# Changing a nanobody against a Methanoregulaceae response regulator

The target is a response regulator from Methanoregulaceae, possibly a single domain of it: MALILIVEDNETIADSLSFFVKNFARYNTLVANSAEVAYDTLRKGVIPDLIILDIRLPGMDGIDFLSKIHRDTRLKKIKVIIHSSLPVDKVREDLEKRNIFIHHILEKPSSPGDLIATIQEALKENRKE

The starting binder is a nanobody (VHH): QVQLVESGGGLVQPGRSLRLSCAASGYISDDNAMAWYRQAPGKQRELVASIYLKDMTGYADSVKGRFTISRDNGKNTVYLQMNSLKPEDTAVYYCNVEMQDYWGQGTQVTVSS

This is the structural model for those sequences.
């Protein structure tokens, strides 16, 4: 089934997201606790269908990570949901400075129902093509 | 803004049962998910069971079939019914509102012959 990569440095939030997505949305998950680990996972050939990404990460930030995957023809087709403590308009402003558009942005804390619906919406994109 | 109080722990013999309670107070959305975690000495905290809405539940493989998570109607109280307890279930049990980093003091469960 679909594989979801969760990029989140807070271990409690990452574990909760992973458990919830596995048990209630019924997708496979992997967790990366940093953008560096996430990017290394992708470079080694583990290609998820969707990434749930926290923008505010120590080290390589989430926008730098997005820039890297956006420039790679293998990786740029991966669906992305941003899950951020920043307001949606601030996230979009920061992304626009890099010419990046992400359709799905959830502000933390998100409700579980909003998370499920957003995942389902993102995975349906381009499925009929 | 959420306060969590776990109760119902104790010392029991293998094969017996316990029921844990978690009372949550403060601001909780109607669309919440709550979970039980446990931490044995020298080990990492692990997720045990989760409940979303009224009747959507998930369990760790190690407790599936023995533990049941439930919540009372319209209340912010979650229960963990623990049957067929084993020494390996010995831990401090914590409840948590999922996707949030709030923890109570926990309740000790000790399963000893």
């Amino acid at each position: 089934m679909a594989l979801i990569l969760i990029v989140e440095d807070n271990e409690t939030i990452a574990d909760s997201l992973s458990f919830f997505v596995k048990n209630f949305a019924r997708y496979n998950t992997l967790v990366a606790n940093s953008a560096e680990v996430a990017y290394d996972t992708l470079r080694k050939g583990v290609i998820p269908d969707l990434i749930i990404l926290d923008i505010r990460l120590p080290g390589m930030d989430g926008i730098d990570f997005l820039s890297k995957i956006h420039r790679d023809t293998r990786l740029k087709k991966i669906k992305v949901i941003i899950h951020s403590s920043l307001p949606v308009d601030k996230v979009r402003e920061d992304l626009e400075k890099r010419n990046i558009f992400i359709h799905h942005i959830l502000e933390k804390p998100s409700s579980p129902g909003d998370l499920i619906a957003t995942i389902q919406e993102a995975l349906k994109e381009n499925r009929k093509e | 803004q959420v306060q969590l109080v776990e109760s119902g722990g104790g010392l029991v013999q293998p094969g017996r049962s316990l029921r844990l309670s978690c009372a949550a107070s403060g601001y909780i959305s109607d669309d919440n998910a709550m979970a039980w975690y446990r931490q044995a000495p020298g080990k990492q905290r692990e997720l045990v069971a989760s409940i979303y809405l009224k009747d959507m539940t998930g369990y760790a493989d190690s407790v599936k079939g023995r533990f049941t998570i439930s919540r009372d109607n319209g209340k912010n109280t979650v229960y963990l019914q623990m049957n067929s307890l084993k020494p390996e279930d010995t831990a401090v049990y914590y409840c948590n509102v999922e996707m949030q980093d709030y923890w109570g003091q926990g309740t000790q469960v000790t399963v000893s012959s």

Numbering runs sequentially along each chain and follows no antibody scheme. Every structure and outcome here is a computed prediction, not an experimental measurement.

## The site

The nanobody sits on a largely helical surface of the target. There, F19, F20 and F24 form an aromatic patch, L17, P112 and L115 supply more nonpolar surface, and T12, S16 and S111 offer hydroxyl groups.

At the start, the binder meets this surface with D31 and A33 of CDR1, S50, Y52 and M56 of CDR2, E98 and M99 of CDR3, and framework residues L47 and W103. Each variant is made from the best design so far, called the parent, and is compared with it.

## E to M at position 98

In CDR3, binder E98 forms a hydrogen bond with target S16. The methionine variant shows better predicted binding and becomes the parent.

M98 lies against target S16, F19 and F20. The backbone of binder M99 gives up its hydrogen bond to S16, but that residue now packs against the serine, and binder Y37 supplies a new hydrogen bond. A nonpolar side chain probably suits the nearby rings better than a carboxylate, while S16 still has a polar partner.

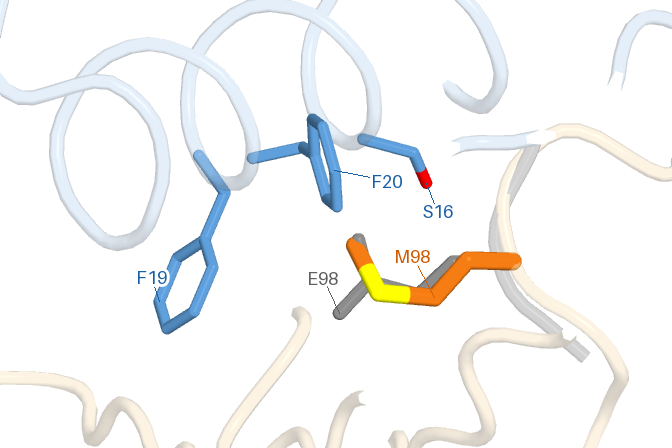
E to M at position 98, with the old side chain in gray, the new one in orange, and target S16, F19 and F20 in blue. The close-ups each come from a single predicted structure, whose polar contacts are dashed; the discussion ignores those that don't recur across predictions.

## Y to D at position 52

Binder Y52, in CDR2, rests against target F20, F24, P112 and I116 and hydrogen bonds to the backbone of G113. With aspartate, the predicted interface is far worse than the parent's, so Y52 stays.

No reliable binding arrangement emerges. The likely problem is that a short, charged side chain replaces a broad ring on a nonpolar surface.

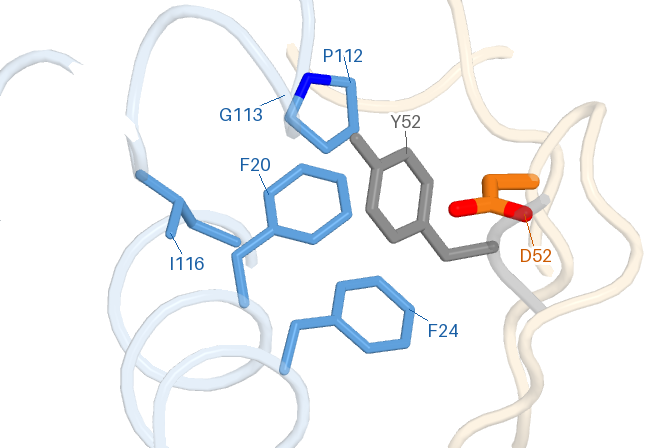
Y to D at position 52, with target F20, F24, P112, G113 and I116.

## Y to L at position 52

Leucine replaces the same tyrosine, which spans target F20, F24, P112 and I116. Should this change be made, recognition of the target is expected to deteriorate sharply. The parent is kept.

The variant cannot be placed on the target with confidence. Hydrophobicity alone seems insufficient, perhaps because leucine lacks tyrosine's reach, flat face and hydroxyl.

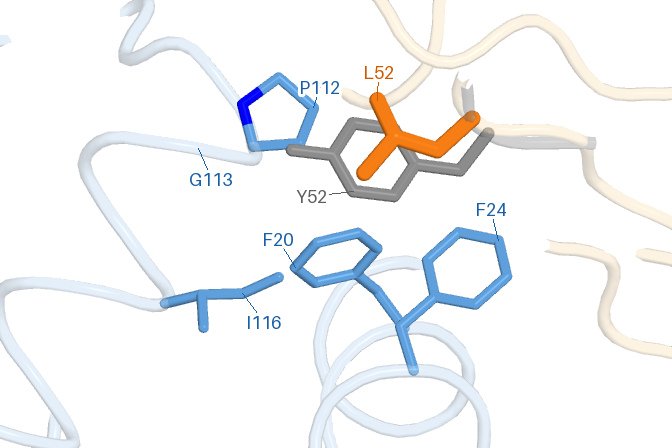
Y to L at position 52, beside target F20, F24, P112, G113 and I116.

## M to K at position 56

Binder M56, also in CDR2, leans on target F24. The lysine variant shows better modelled binding, and K56 is carried forward with M98.

K56 still touches F24, while binder M99 loses contact with target L115. These contacts do not explain the gain. One possibility is that the position is partly exposed, so that lysine's carbon chain can meet the ring while its charge stays in water.

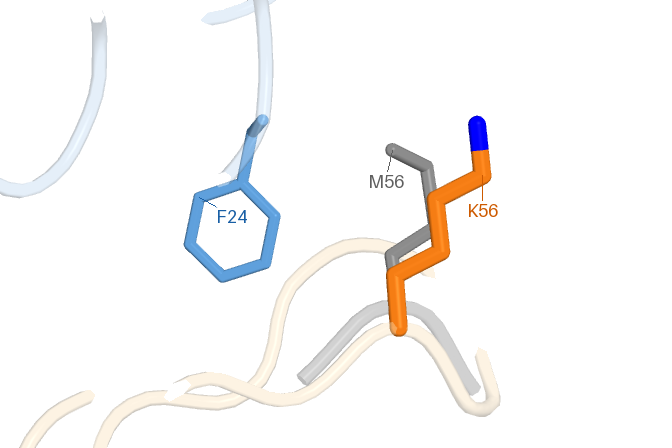
M to K at position 56, with target F24.

## Y to P at position 52

In the new parent, binder Y52 still covers target F20, F24, P112 and I116. The computed interface for proline is much poorer than the parent's, and the change is dropped.

The prediction settles on no trustworthy placement. Proline removes the aromatic ring and restricts the backbone, so it may disturb both the packing and the shape of CDR2.

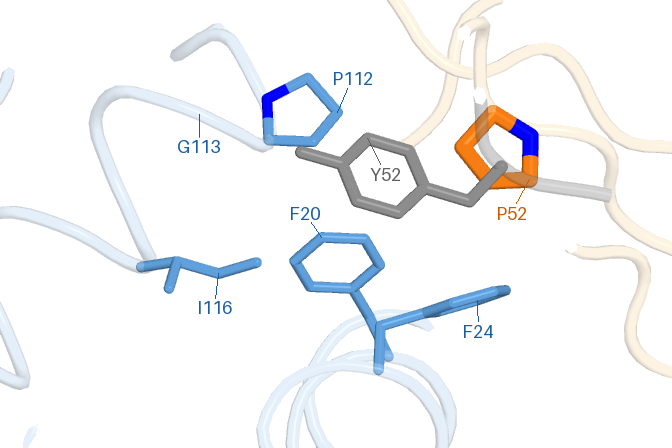
Y to P at position 52, near target F20, F24, P112, G113 and I116.

## Y to K at position 52

Lysine takes the place of the binder ring that meets target F20, F24, P112 and I116. With this change, recognition is predicted to deteriorate greatly, and tyrosine is retained.

Again there is no dependable model of the complex. Acidic, aliphatic, cyclic and basic replacements all fare badly, which suggests that this surface favors a large aromatic side chain.

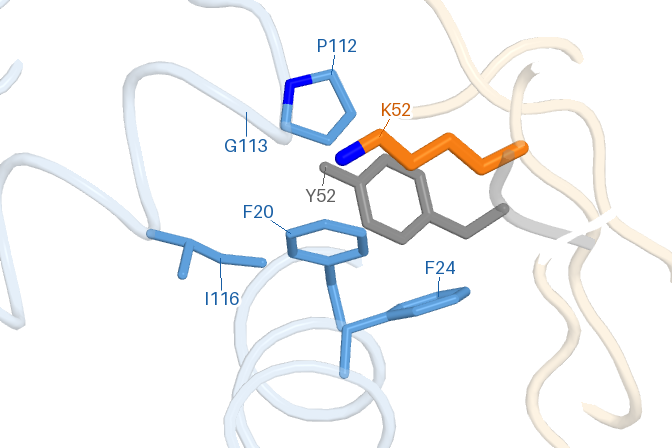
Y to K at position 52, with target F20, F24, P112, G113 and I116.

## Y to V at position 59

Binder Y59, in CDR2, only grazes target F19. The valine variant shows essentially unchanged predicted binding, so the parent stands.

V59 is just as marginal to F19. Unlike Y52, this tyrosine apparently contributes little: the value of a ring depends on what it lies against.

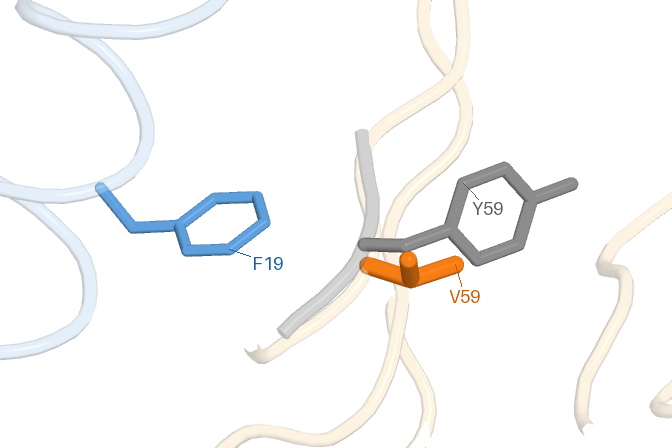
Y to V at position 59, with target F19.

## D to L at position 101

In CDR3, binder D101 hydrogen bonds to target N10 and packs against I13. The modelled interface with leucine is about equal to the parent's, and D101 stays.

L101 keeps the contact with I13 but cannot make the side-chain hydrogen bond. A better nonpolar match to the isoleucine may offset that loss.

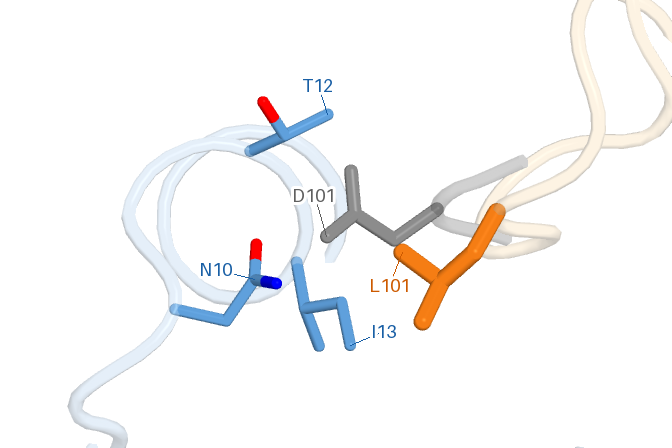
D to L at position 101, with target N10, T12 and I13.

## M to F at position 99

Binder M99, in CDR3, touches target S16 and L17 in this parent. If phenylalanine replaces it, recognition is expected to improve. This variant becomes the parent.

F99 keeps both contacts and also reaches target F20, P112 and L115. Its broad, rigid ring probably fills the nonpolar space among these residues more completely than flexible methionine does.

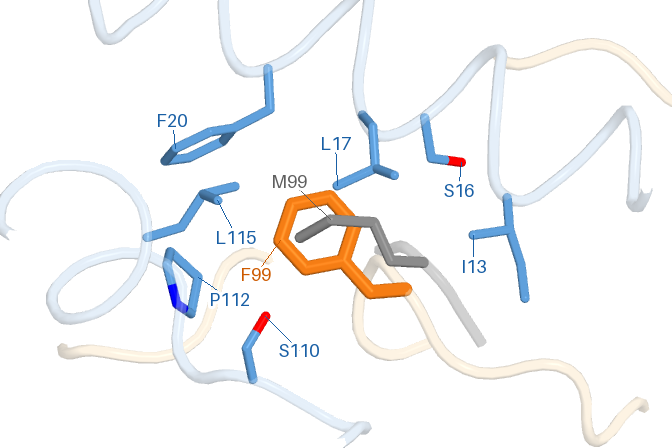
M to F at position 99, among target S16, L17, F20, P112 and L115.

## F to R at position 99

Binder F99 now sits among target S16, L17, F20, P112 and L115. The arginine variant shows far poorer predicted binding and is set aside.

Its position on the target is too uncertain for contacts to be read. Burying a long, charged side chain among mostly nonpolar neighbors is likely to be costly.

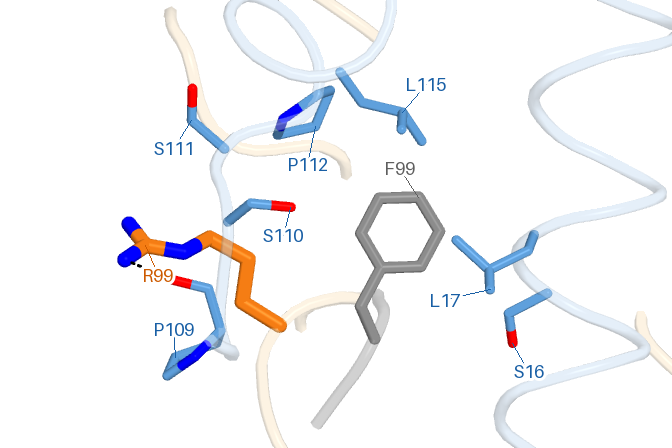
F to R at position 99, with target S16, L17, P109, S110, S111, P112 and L115.

## F to H at position 99

Histidine offers a different ring where binder F99 meets target S16, L17, F20, P112 and L115. The computed interface is far worse than the parent's, so F99 remains.

No convincing bound arrangement is found. An aromatic ring alone appears not to be enough, as histidine is smaller and considerably more polar than phenylalanine.

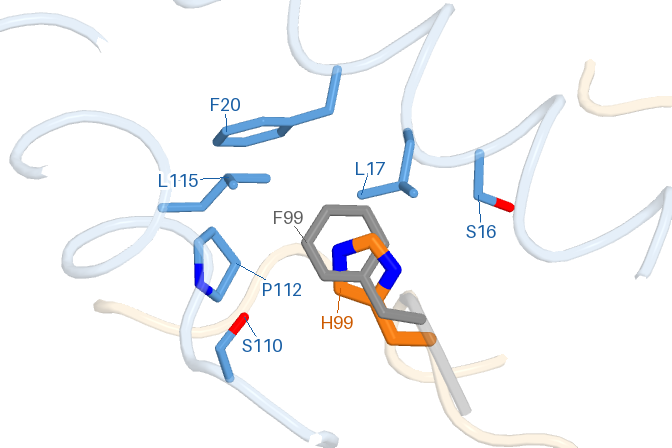
F to H at position 99, with target S16, L17, F20, P112 and L115.

## F to L at position 99

This change puts a branched aliphatic side chain where the binder's ring contacts target S16, L17, F20, P112 and L115. Should it be made, recognition is predicted to deteriorate. The parent is kept.

L99 reaches only S16 and L17. Elsewhere, binder D31 gains a hydrogen bond to target S111, and binder D101 loses its bond to target N10. Leucine seems to have suitable chemistry but too little reach, which would explain a milder setback than with arginine or histidine.

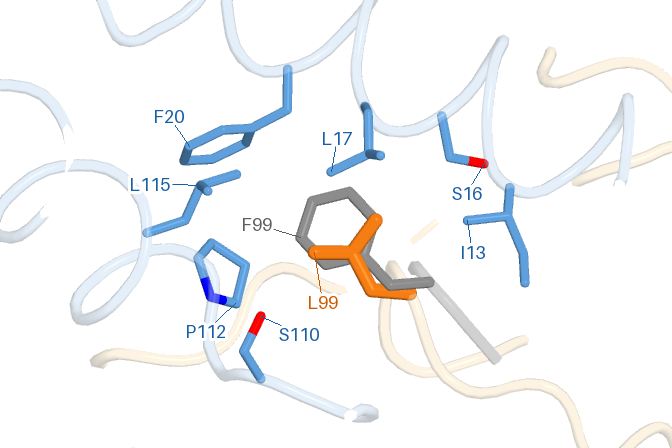
F to L at position 99, beside target S16, L17, F20, P112 and L115.

## A to G at position 33

Binder A33, in CDR1, lies against target F20. The glycine variant shows poorer modelled binding, so alanine stays.

G33 loses F20 and only brushes target P112. Binder Y37 also loses its hydrogen bond to target S16, although the F99 backbone gains one and binder D101 packs against target N10. The methyl group probably fills a small gap beside F20, and glycine may also loosen the loop.

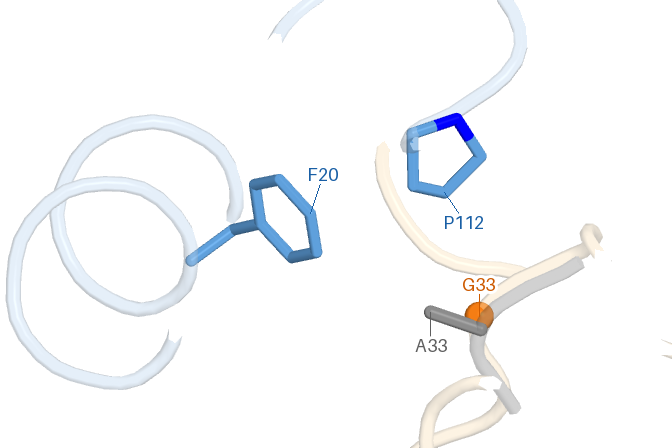
A to G at position 33, with target F20 and P112.

## K to E at position 56

Binder K56 rests on target F24, and glutamate reverses its charge. The predicted interface is roughly level with the parent's, and lysine is retained.

E56 also rests on F24, so the sign of the charge seems unimportant. This fits a partly exposed position where either side chain can touch the ring and keep its tip in water.

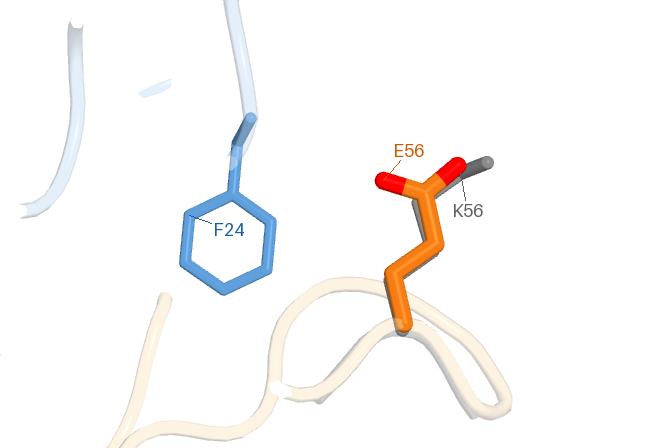
K to E at position 56, with target F24.

## F to Y at position 99

Tyrosine adds a hydroxyl to the binder ring that packs among target S16, L17, F20, P112 and L115. With this addition, recognition is expected to deteriorate severely. F99 stays.

Y99 keeps L17 but otherwise trades those partners for target H83 and S110. The hydroxyl may be too bulky or too polar for the space that phenylalanine occupies, forcing a different fit.

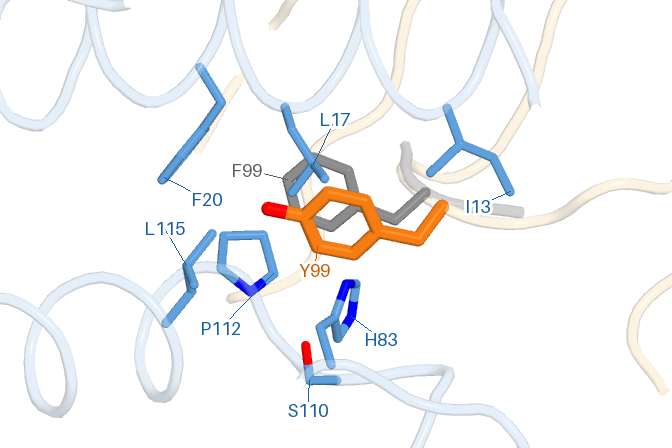
F to Y at position 99, with target L17, F20, H83, S110, P112 and L115.

## G to A at position 58

Binder G58, in CDR2, makes only glancing contact with target F19, N23 and F24. The alanine variant shows better computed binding and becomes the parent.

A58 packs against each of these residues. The added methyl group probably closes a small gap at the aromatic patch, and it may also steady the backbone.

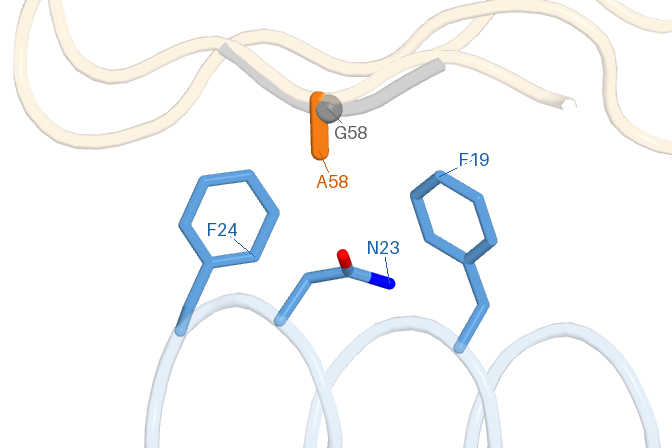
G to A at position 58, with target F19, N23 and F24.

## T to L at position 57

The neighboring binder residue, T57, scarcely reaches target F24. The modelled interface with leucine is about as good as the parent's, so the change is not carried forward.

L57 engages F24 no more than threonine does. This side chain probably points away from the target, where extra nonpolar bulk has nothing to cover.

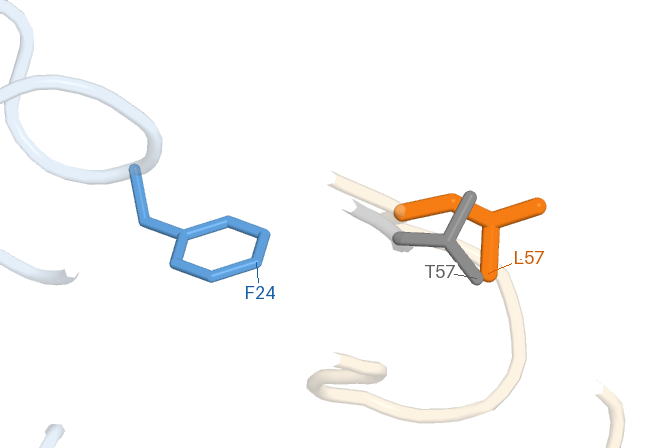
T to L at position 57, with target F24.

## K to E at position 56, with A58 present

Binder K56 still contacts target F24 in the parent that carries A58. Should glutamate replace it here, recognition is predicted to continue largely unaltered. The parent keeps K56.

E56 preserves the contact with F24. The same result in both backgrounds supports the inference that this position does not need a positive charge.

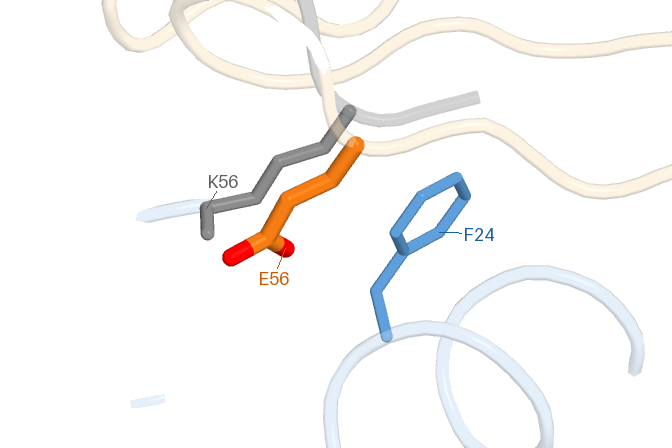
K to E at position 56, beside target F24.

## The resulting design

The best design overall is the variant that introduces A58: QVQLVESGGGLVQPGRSLRLSCAASGYISDDNAMAWYRQAPGKQRELVASIYLKDKTAYADSVKGRFTISRDNGKNTVYLQMNSLKPEDTAVYYCNVMFQDYWGQGTQVTVSS

It combines E to M at position 98, M to K at position 56, M to F at position 99 and G to A at position 58. Its predicted binding is far better than that of the starting nanobody, although confidence in the modelled interface is only moderate.

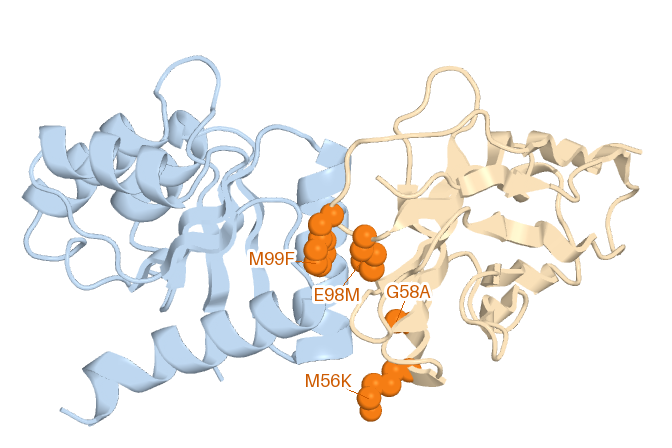
The whole final complex, with the target in pale blue, the binder in pale orange, and the side chains that differ from the start as orange spheres.

## What this target wants from a binder

The predictions favor close nonpolar packing built around two aromatic binder residues. Y52 covers target F20, F24, P112 and I116, and F99 fits among target S16, L17, F20, P112 and L115. At position 52 they argue against aspartate, leucine, proline and lysine, while other aromatic residues are untested. At position 99 they favor a large ring without polar groups: methionine and leucine do less well, and arginine, histidine and tyrosine do far worse.

Around these anchors, the models prefer methionine to glutamate at binder position 98, next to target S16 and F20. They also prefer alanine to glycine at positions 33 and 58, where a methyl group meets the aromatic patch. Hydrogen bonds from binder Y37, Q44 and D101 to target S16, E11 and N10, respectively, accompany the packing, though leucine does about as well at 101. Framework L47 and W103 add contacts whose importance is untested.

The edge of the interface appears more tolerant. Binder position 56 favors lysine over methionine but accepts glutamate about equally, and neither leucine at 57 nor valine at 59 makes a clear difference. Overall, the predictions favor keeping Y52 and F99, filling the small gaps around the target's phenylalanines, and keeping charged side chains out of the nonpolar center.